The starting design was a 78-residue minibinder modelled against a bacterial thiamine-binding protein domain-containing protein.

Target: MSVIAELSIFPMDKGVSMSPYVARVVTVIKQSGLAYDFGPMGTTVEGDWDEVMQTVSACYKELEKDCDRIYLTLKVDSRKGRTNGLKGKTDSVAAKLEK

Starting design: SEELRRLFREARRLFREIEEARREGDNARVLLLFDQAHDVLMQIWRLARREGDREALEEVARDAVRFRAMVADFFNSQ

The binder lay with its second and third helices against the target's strands and neighboring loops. On helix 2, D35, R46 and R49 formed salt bridges with target K75, E6 and D37, respectively, and H38 hydrogen-bonded to E6. H38, L41 and M42 gathered around target M41, while W45 covered target F38, G39 and P40.

On helix 3, A64 and F67 rested on target P40 and M41. R68 lay across target F10 and M18 and hydrogen-bonded to the P40 backbone. V71, A72 and F75 covered a patch formed by target F10, M12 and Y71, and N76 hydrogen-bonded to target R69 and the M12 backbone.

All structures and outcomes were computed rather than measured, each effect coming from a comparison of predicted interfaces. Every round edited the working design, meaning the best one so far.

## Round 1

With D39T, A61L and F75L, the design ranked worse. L61 reached target F38 and P40, where alanine had only grazed P40. L75 still lay against target M12 and Y71, but its backbone hydrogen bond to target R69 was gone. The binder shifted and its D35 parted from target K75, so the polar losses may have outweighed the added packing.

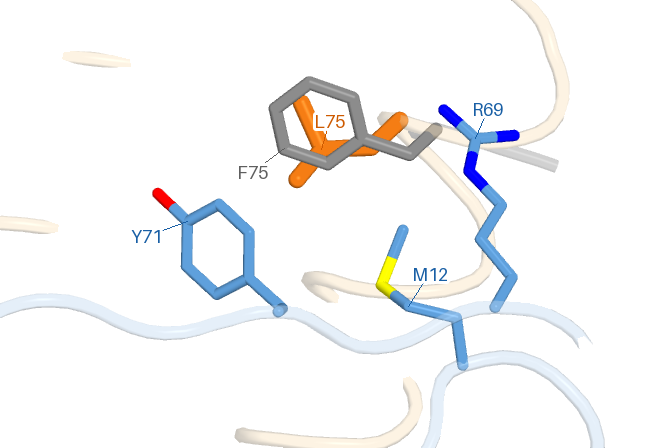
F75L beside target M12, R69 and Y71, with the old side chain gray, the new one orange and target residues blue. These views use one predicted model apiece and draw its polar contacts as dashes; the text follows the consensus of the predictions, so the two can differ.

## Round 2

Predicted affinity fell sharply with R46K, A64G and S77N. Lysine kept the positive charge at position 46 but not the salt bridge to target E6, perhaps because it is shorter than arginine. G64 gave up the packing on target P40, and glycine also tends to destabilize helices. Position 77 made no lasting contact either way.

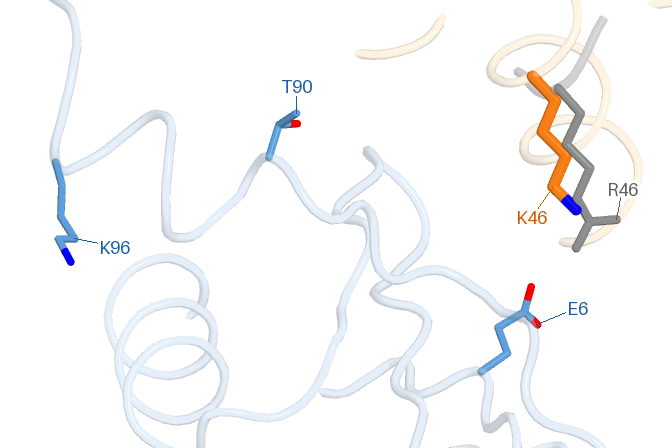
R46K with target E6, T90 and K96.

## Round 3

H38V, R49Y, V71M and F75P were together predicted to be highly damaging. The variant could not be placed reliably, so its contacts were unknown. The edits removed the side chains that had bonded to target E6 and D37 and put a proline, a helix breaker, into helix 3. Any of these could have contributed.

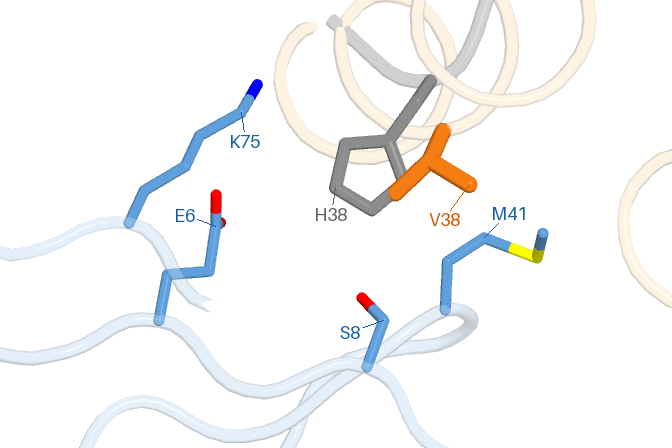
H38V with target E6, S8, M41 and K75.

## Round 4

A28L, D39E, R46W and F75Y lowered predicted affinity. E39 formed a salt bridge with target K75 but also came close to the like-charged target E6. W46 could not replace arginine's salt bridge to E6 and only brushed target D37 and K89. Y75 preserved the phenylalanine's contacts and L28 made none, pointing to the changed charges around E6 as a likely cost.

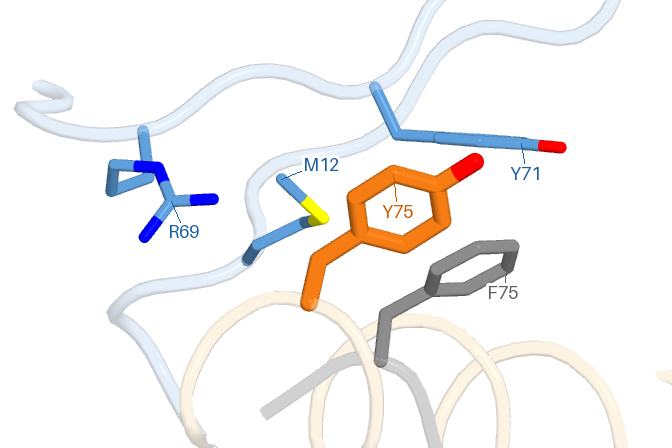
F75Y with target M12, R69 and Y71.

## Round 5

The combination of R68E, A72I and F75Y ranked far worse, and no dependable binding arrangement emerged. Glutamate plausibly suited position 68 poorly, since it can neither donate a hydrogen bond to the target P40 backbone nor match arginine's reach over F10 and M18. The bulkier I72 might also have crowded target M12.

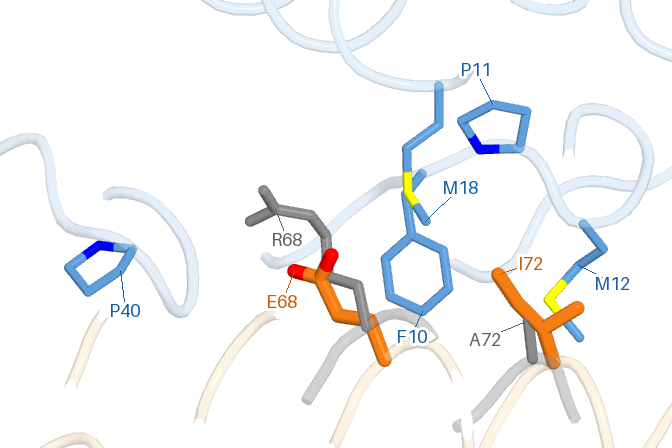
R68E and A72I with target F10, P11, M12, M18 and P40.

## Round 6

D35Q, F67L and N76E brought a steep fall in predicted affinity. The binder's placement was again uncertain. The original residues had supplied a salt bridge to target K75, aromatic packing on M41 and hydrogen bonds to M12 and R69. With all three replaced, the loss could not be traced to one.

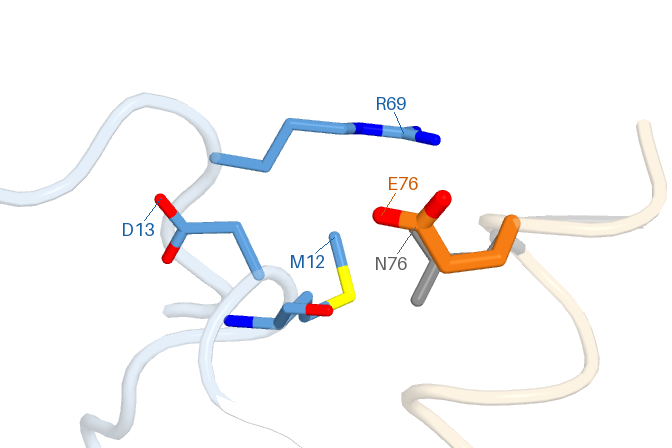
N76E with target M12, D13 and R69, the variant laid onto the earlier design's pose.

## Round 7

The variant carrying D39S, F67M and F75Y ranked worse. M67 still met target M41, and S39, like the aspartate, had no regular partner. Y75 stayed on target M12 and Y71 but lacked the backbone hydrogen bond to target R69. Binder W45 also lost touch with target F38, and these small losses may have added up.

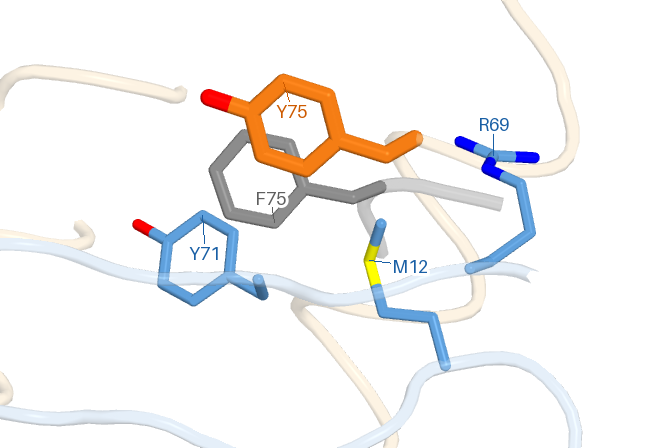
F75Y against target M12, R69 and Y71.

## Round 8

R46W, A61E and F75Y were predicted to be very damaging as a set. Tryptophan again removed the salt bridge to target E6, and Y75 lacked the backbone bond to target R69. E61 did reach target P40, but a charged group beside that nonpolar ring probably paid a price for shedding water.

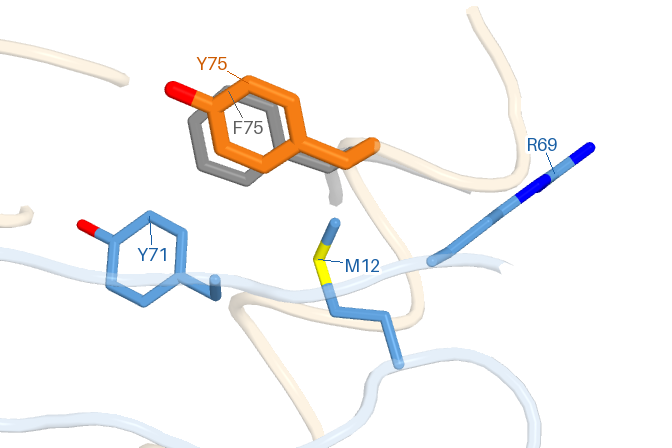
F75Y near target M12, R69 and Y71.

## Round 9

With A37L, A61W and A69R, predicted affinity rose, and this variant became the working design. W61 spread across target F38, G39 and P40, the stretch that binder W45 also covered. Glycine leaves the backbone exposed, which suits a broad, flat ring. Binder R69 only grazed target V16 and M18, and L37 made no lasting contact. W61 was thus the likeliest contributor, though it was not tested alone.

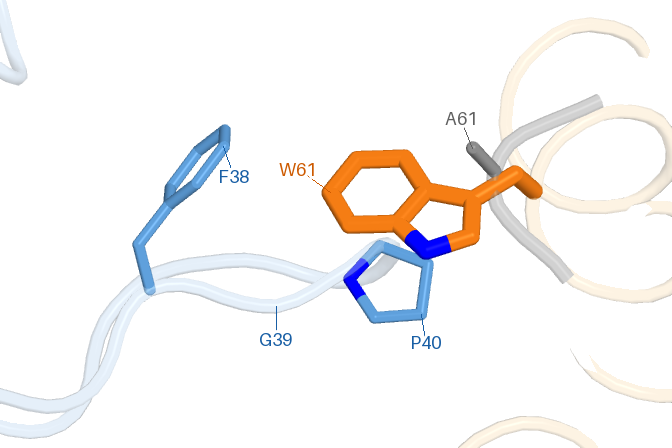
A61W with target F38, G39 and P40.

## Round 10

D39T, L41F and N76M ranked far worse. In the working design, D39 had paired with target K75, and threonine lost that salt bridge. M76 touched target Y71 and made a backbone bond to target R69, but gave up the bond to M12. F41 stayed on target M41, though its bulk may have helped displace the binder. In the shifted pose, binder R46 lost target E6 and W45 lost F38.

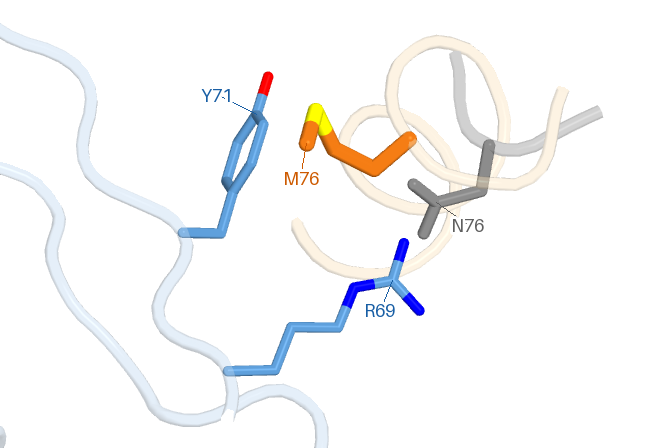
N76M with target R69 and Y71, the old binder laid onto the new pose.

## Round 11

Predicted affinity dropped heavily after A64M, R68L, A72S and N76D. Several new contacts appeared: M64 reached target F10, M18 and M41, L68 added target Y71, and S72 and D76 both bonded to target R69. However, the hydrogen bonds to the target P40 and M12 backbones disappeared. The binder also moved, and helix 2 lost contacts with target E6, D37 and F38. Local gains apparently could not compensate for the altered fit.

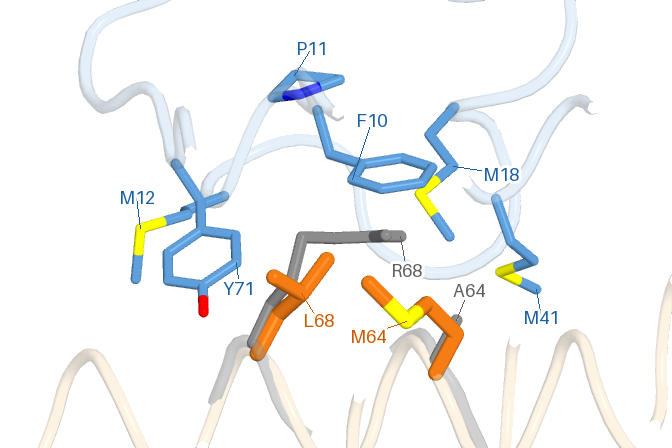
R68L and A64M with target F10, P11, M12, M18, M41 and Y71, the old binder laid onto the new pose.

## Round 12

R49Y, R68H and V71Y left the design ranking much worse, with no trustworthy placement on the target. Tyrosine at position 49 could not form a salt bridge with target D37, and histidine at 68 lacked arginine's length. A tyrosine may also have been too large for the space that binder V71 filled against target F10 and Y71.

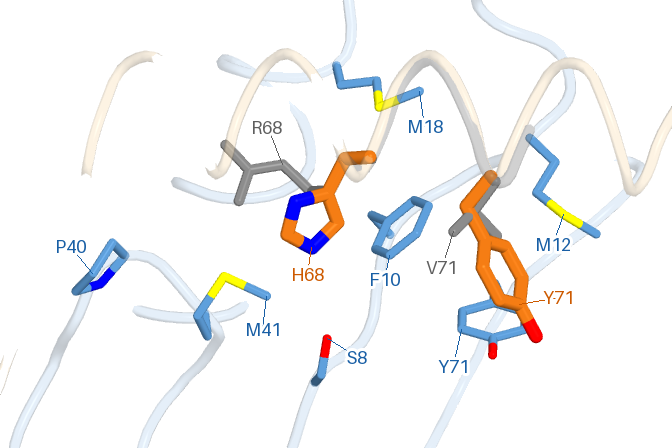
R68H and V71Y with target S8, F10, M12, M18, P40, M41 and Y71, the variant laid onto the earlier design's pose.

## Round 13

Together, L41K, W61F and N76Q were predicted to be strongly damaging. K41 still lay on target M41 but brought a charge to a nonpolar contact. The smaller ring of F61 covered target G39 and P40 without reaching F38. Q76 kept the bond to the target M12 backbone and lost the one to target R69. Each change offered a plausible cost.

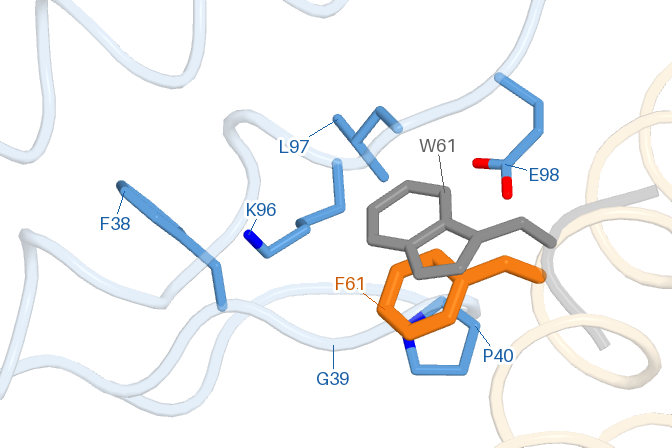
W61F with target F38, G39, P40, K96, L97 and E98.

## Round 14

F34I, M42T and D63F ranked better and were carried into the working design. I34 just reached target Y71, F63 stayed clear of the target, and T42 only brushed target E6 and M41, where methionine had packed. Binder H38 and R46 even lost their bonds to E6. The contacts did not explain the gain, but showed that a design could rank better without those two bonds.

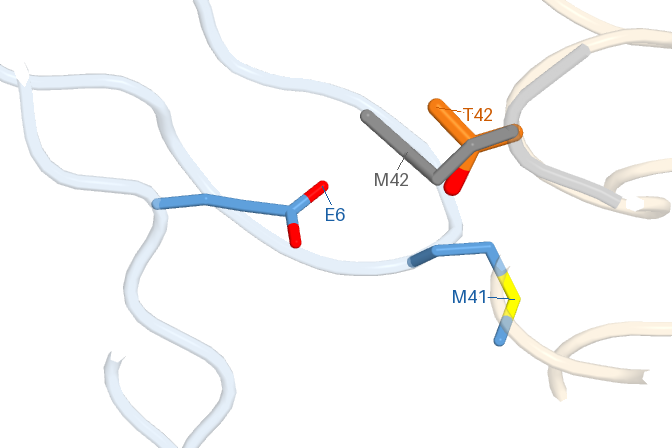
M42T with target E6 and M41.

## Round 15

E51L, V65Y, F67Y and F75Y were predicted to be advantageous, and all four joined the working design. Y65 lightly touched target G15 and V16, while binder R69 settled against target G15 and M18. Y67 and Y75 retained the phenylalanines' packing, although the backbone bond from 75 to target R69 was absent. L51 made no contact. Fuller coverage around the target's G15 loop may have helped. F75Y had also appeared in losing variants, so its own effect remained unclear.

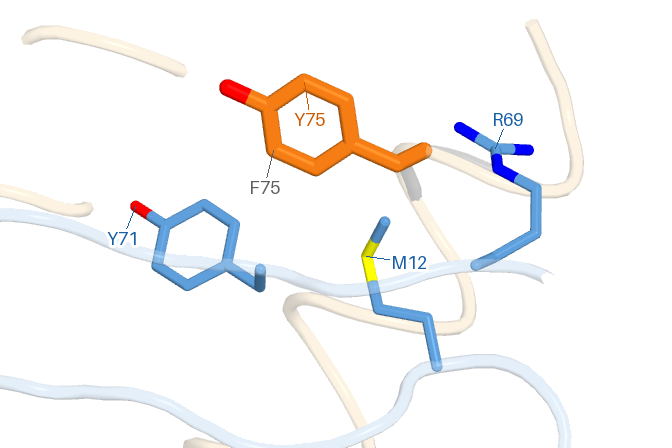
F75Y with target M12, R69 and Y71, the old binder laid onto the new pose.

## Round 16

R46E, A64R and R68F caused a large fall in predicted affinity. R46 had regained its salt bridge to target E6 in the working design, and glutamate replaced that attraction with a like charge. F68 packed on target F10, M18 and M41 but could not hydrogen-bond to the P40 backbone. R64 took over that bond, which evidently did not rescue the combination.

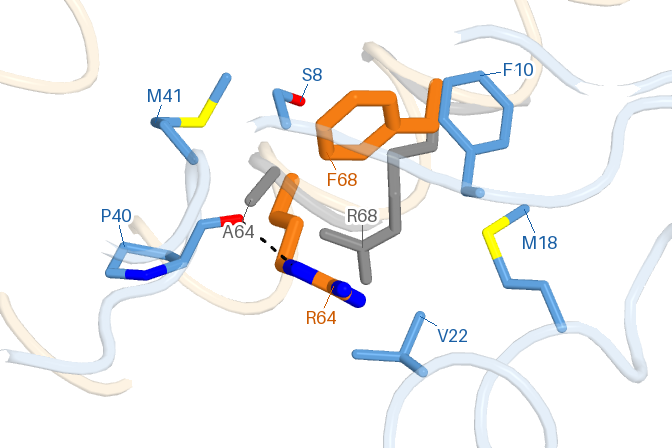
R68F and A64R with target S8, F10, M18, V22, P40 and M41.

## Round 17

With I34T, L57F and R62Y, the design ranked far worse. T34 lost a faint contact with target Y71, positions 57 and 62 had no persistent partner before or after, and binder D39 gained a salt bridge to target K75. These contacts did not account for the drop, which might have reflected packing within the binder.

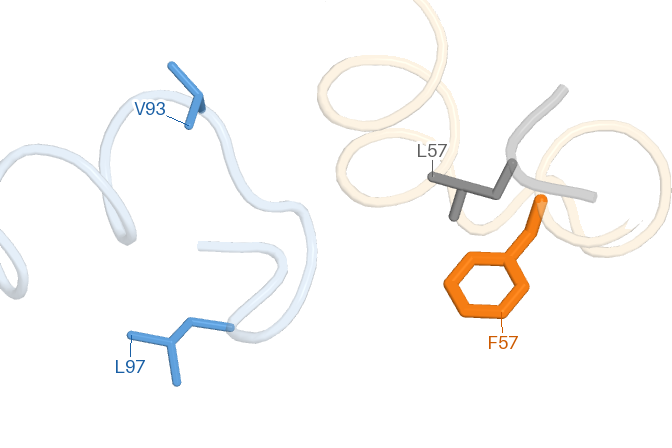
L57F with target V93 and L97.

## Round 18

Predicted affinity fell markedly with W61Y, R68Q, R69M and Y75T. Y61 touched only target P40, and Q68 kept the P40 backbone bond but left target F10 and M18. M69 lost target G15 and V16, while T75 lost target M12, as did binder A72 and N76. Smaller side chains had thinned the contacts along helix 3, a likely reason for the decline.

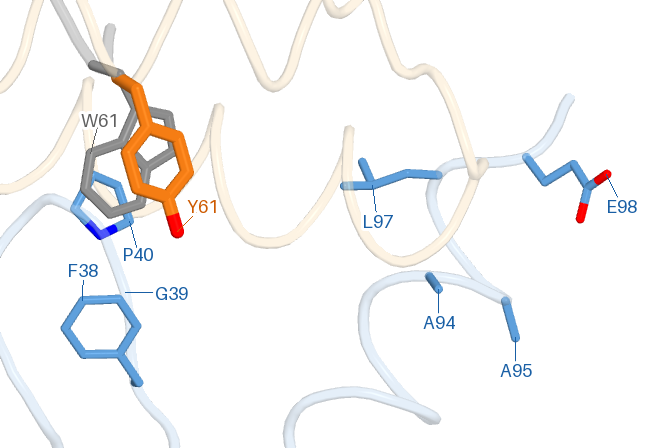
W61Y with target F38, G39, P40, A94, A95, L97 and E98.

## The final design

The best design came from round 15 and included the edits of rounds 9 and 14. It ranked far better than the start, and its interface was predicted with confidence.

Final design: SEELRRLFREARRLFREIEEARREGDNARVLLLIDQLHDVLTQIWRLARRLGDREALEEVWRFAYRYRRMVADFYNSQ

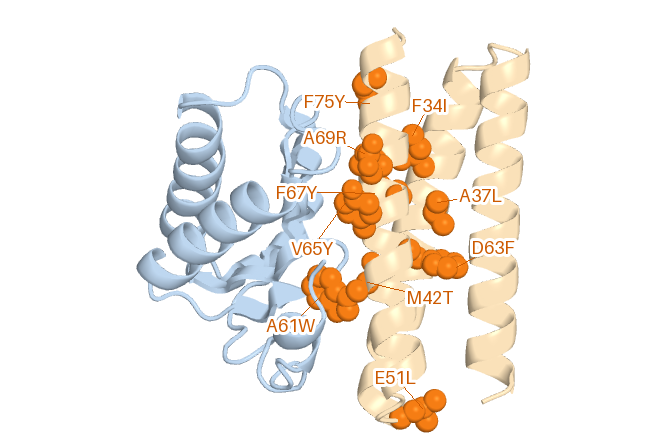
The whole final complex, with the target pale blue, the binder pale orange and side chains that differ from the start as orange spheres.

## What the predictions favored

Because edits came in groups, these preferences were inferences. The predictions favored broad coverage of target F38, G39 and P40 by binder W45 and W61, with a small alanine at 64. Around target M41, they favored H38, L41 and an aromatic ring at 67, while position 42 could be small.

Along helix 3, they favored arginine at 68, which combined packing on target F10 and M18 with a hydrogen bond to the P40 backbone. Every variant replacing it ranked far worse. Binder R69, with Y65 nearby, extended coverage to target G15 and V16. The patch of target F10, M12 and Y71 suited compact V71 and A72 beside an aromatic residue at 75, with N76 bonding to the target M12 backbone and target R69.

Among charged positions, the predictions favored keeping binder D35, R46 and R49 opposite target K75, E6 and D37. They disfavored combinations that put acids near target E6, placed charges at binder 41 or 61, shrank the tryptophan at 61, introduced glycine or proline into helix 3, or gained local contacts while shifting the binder out of its established pose.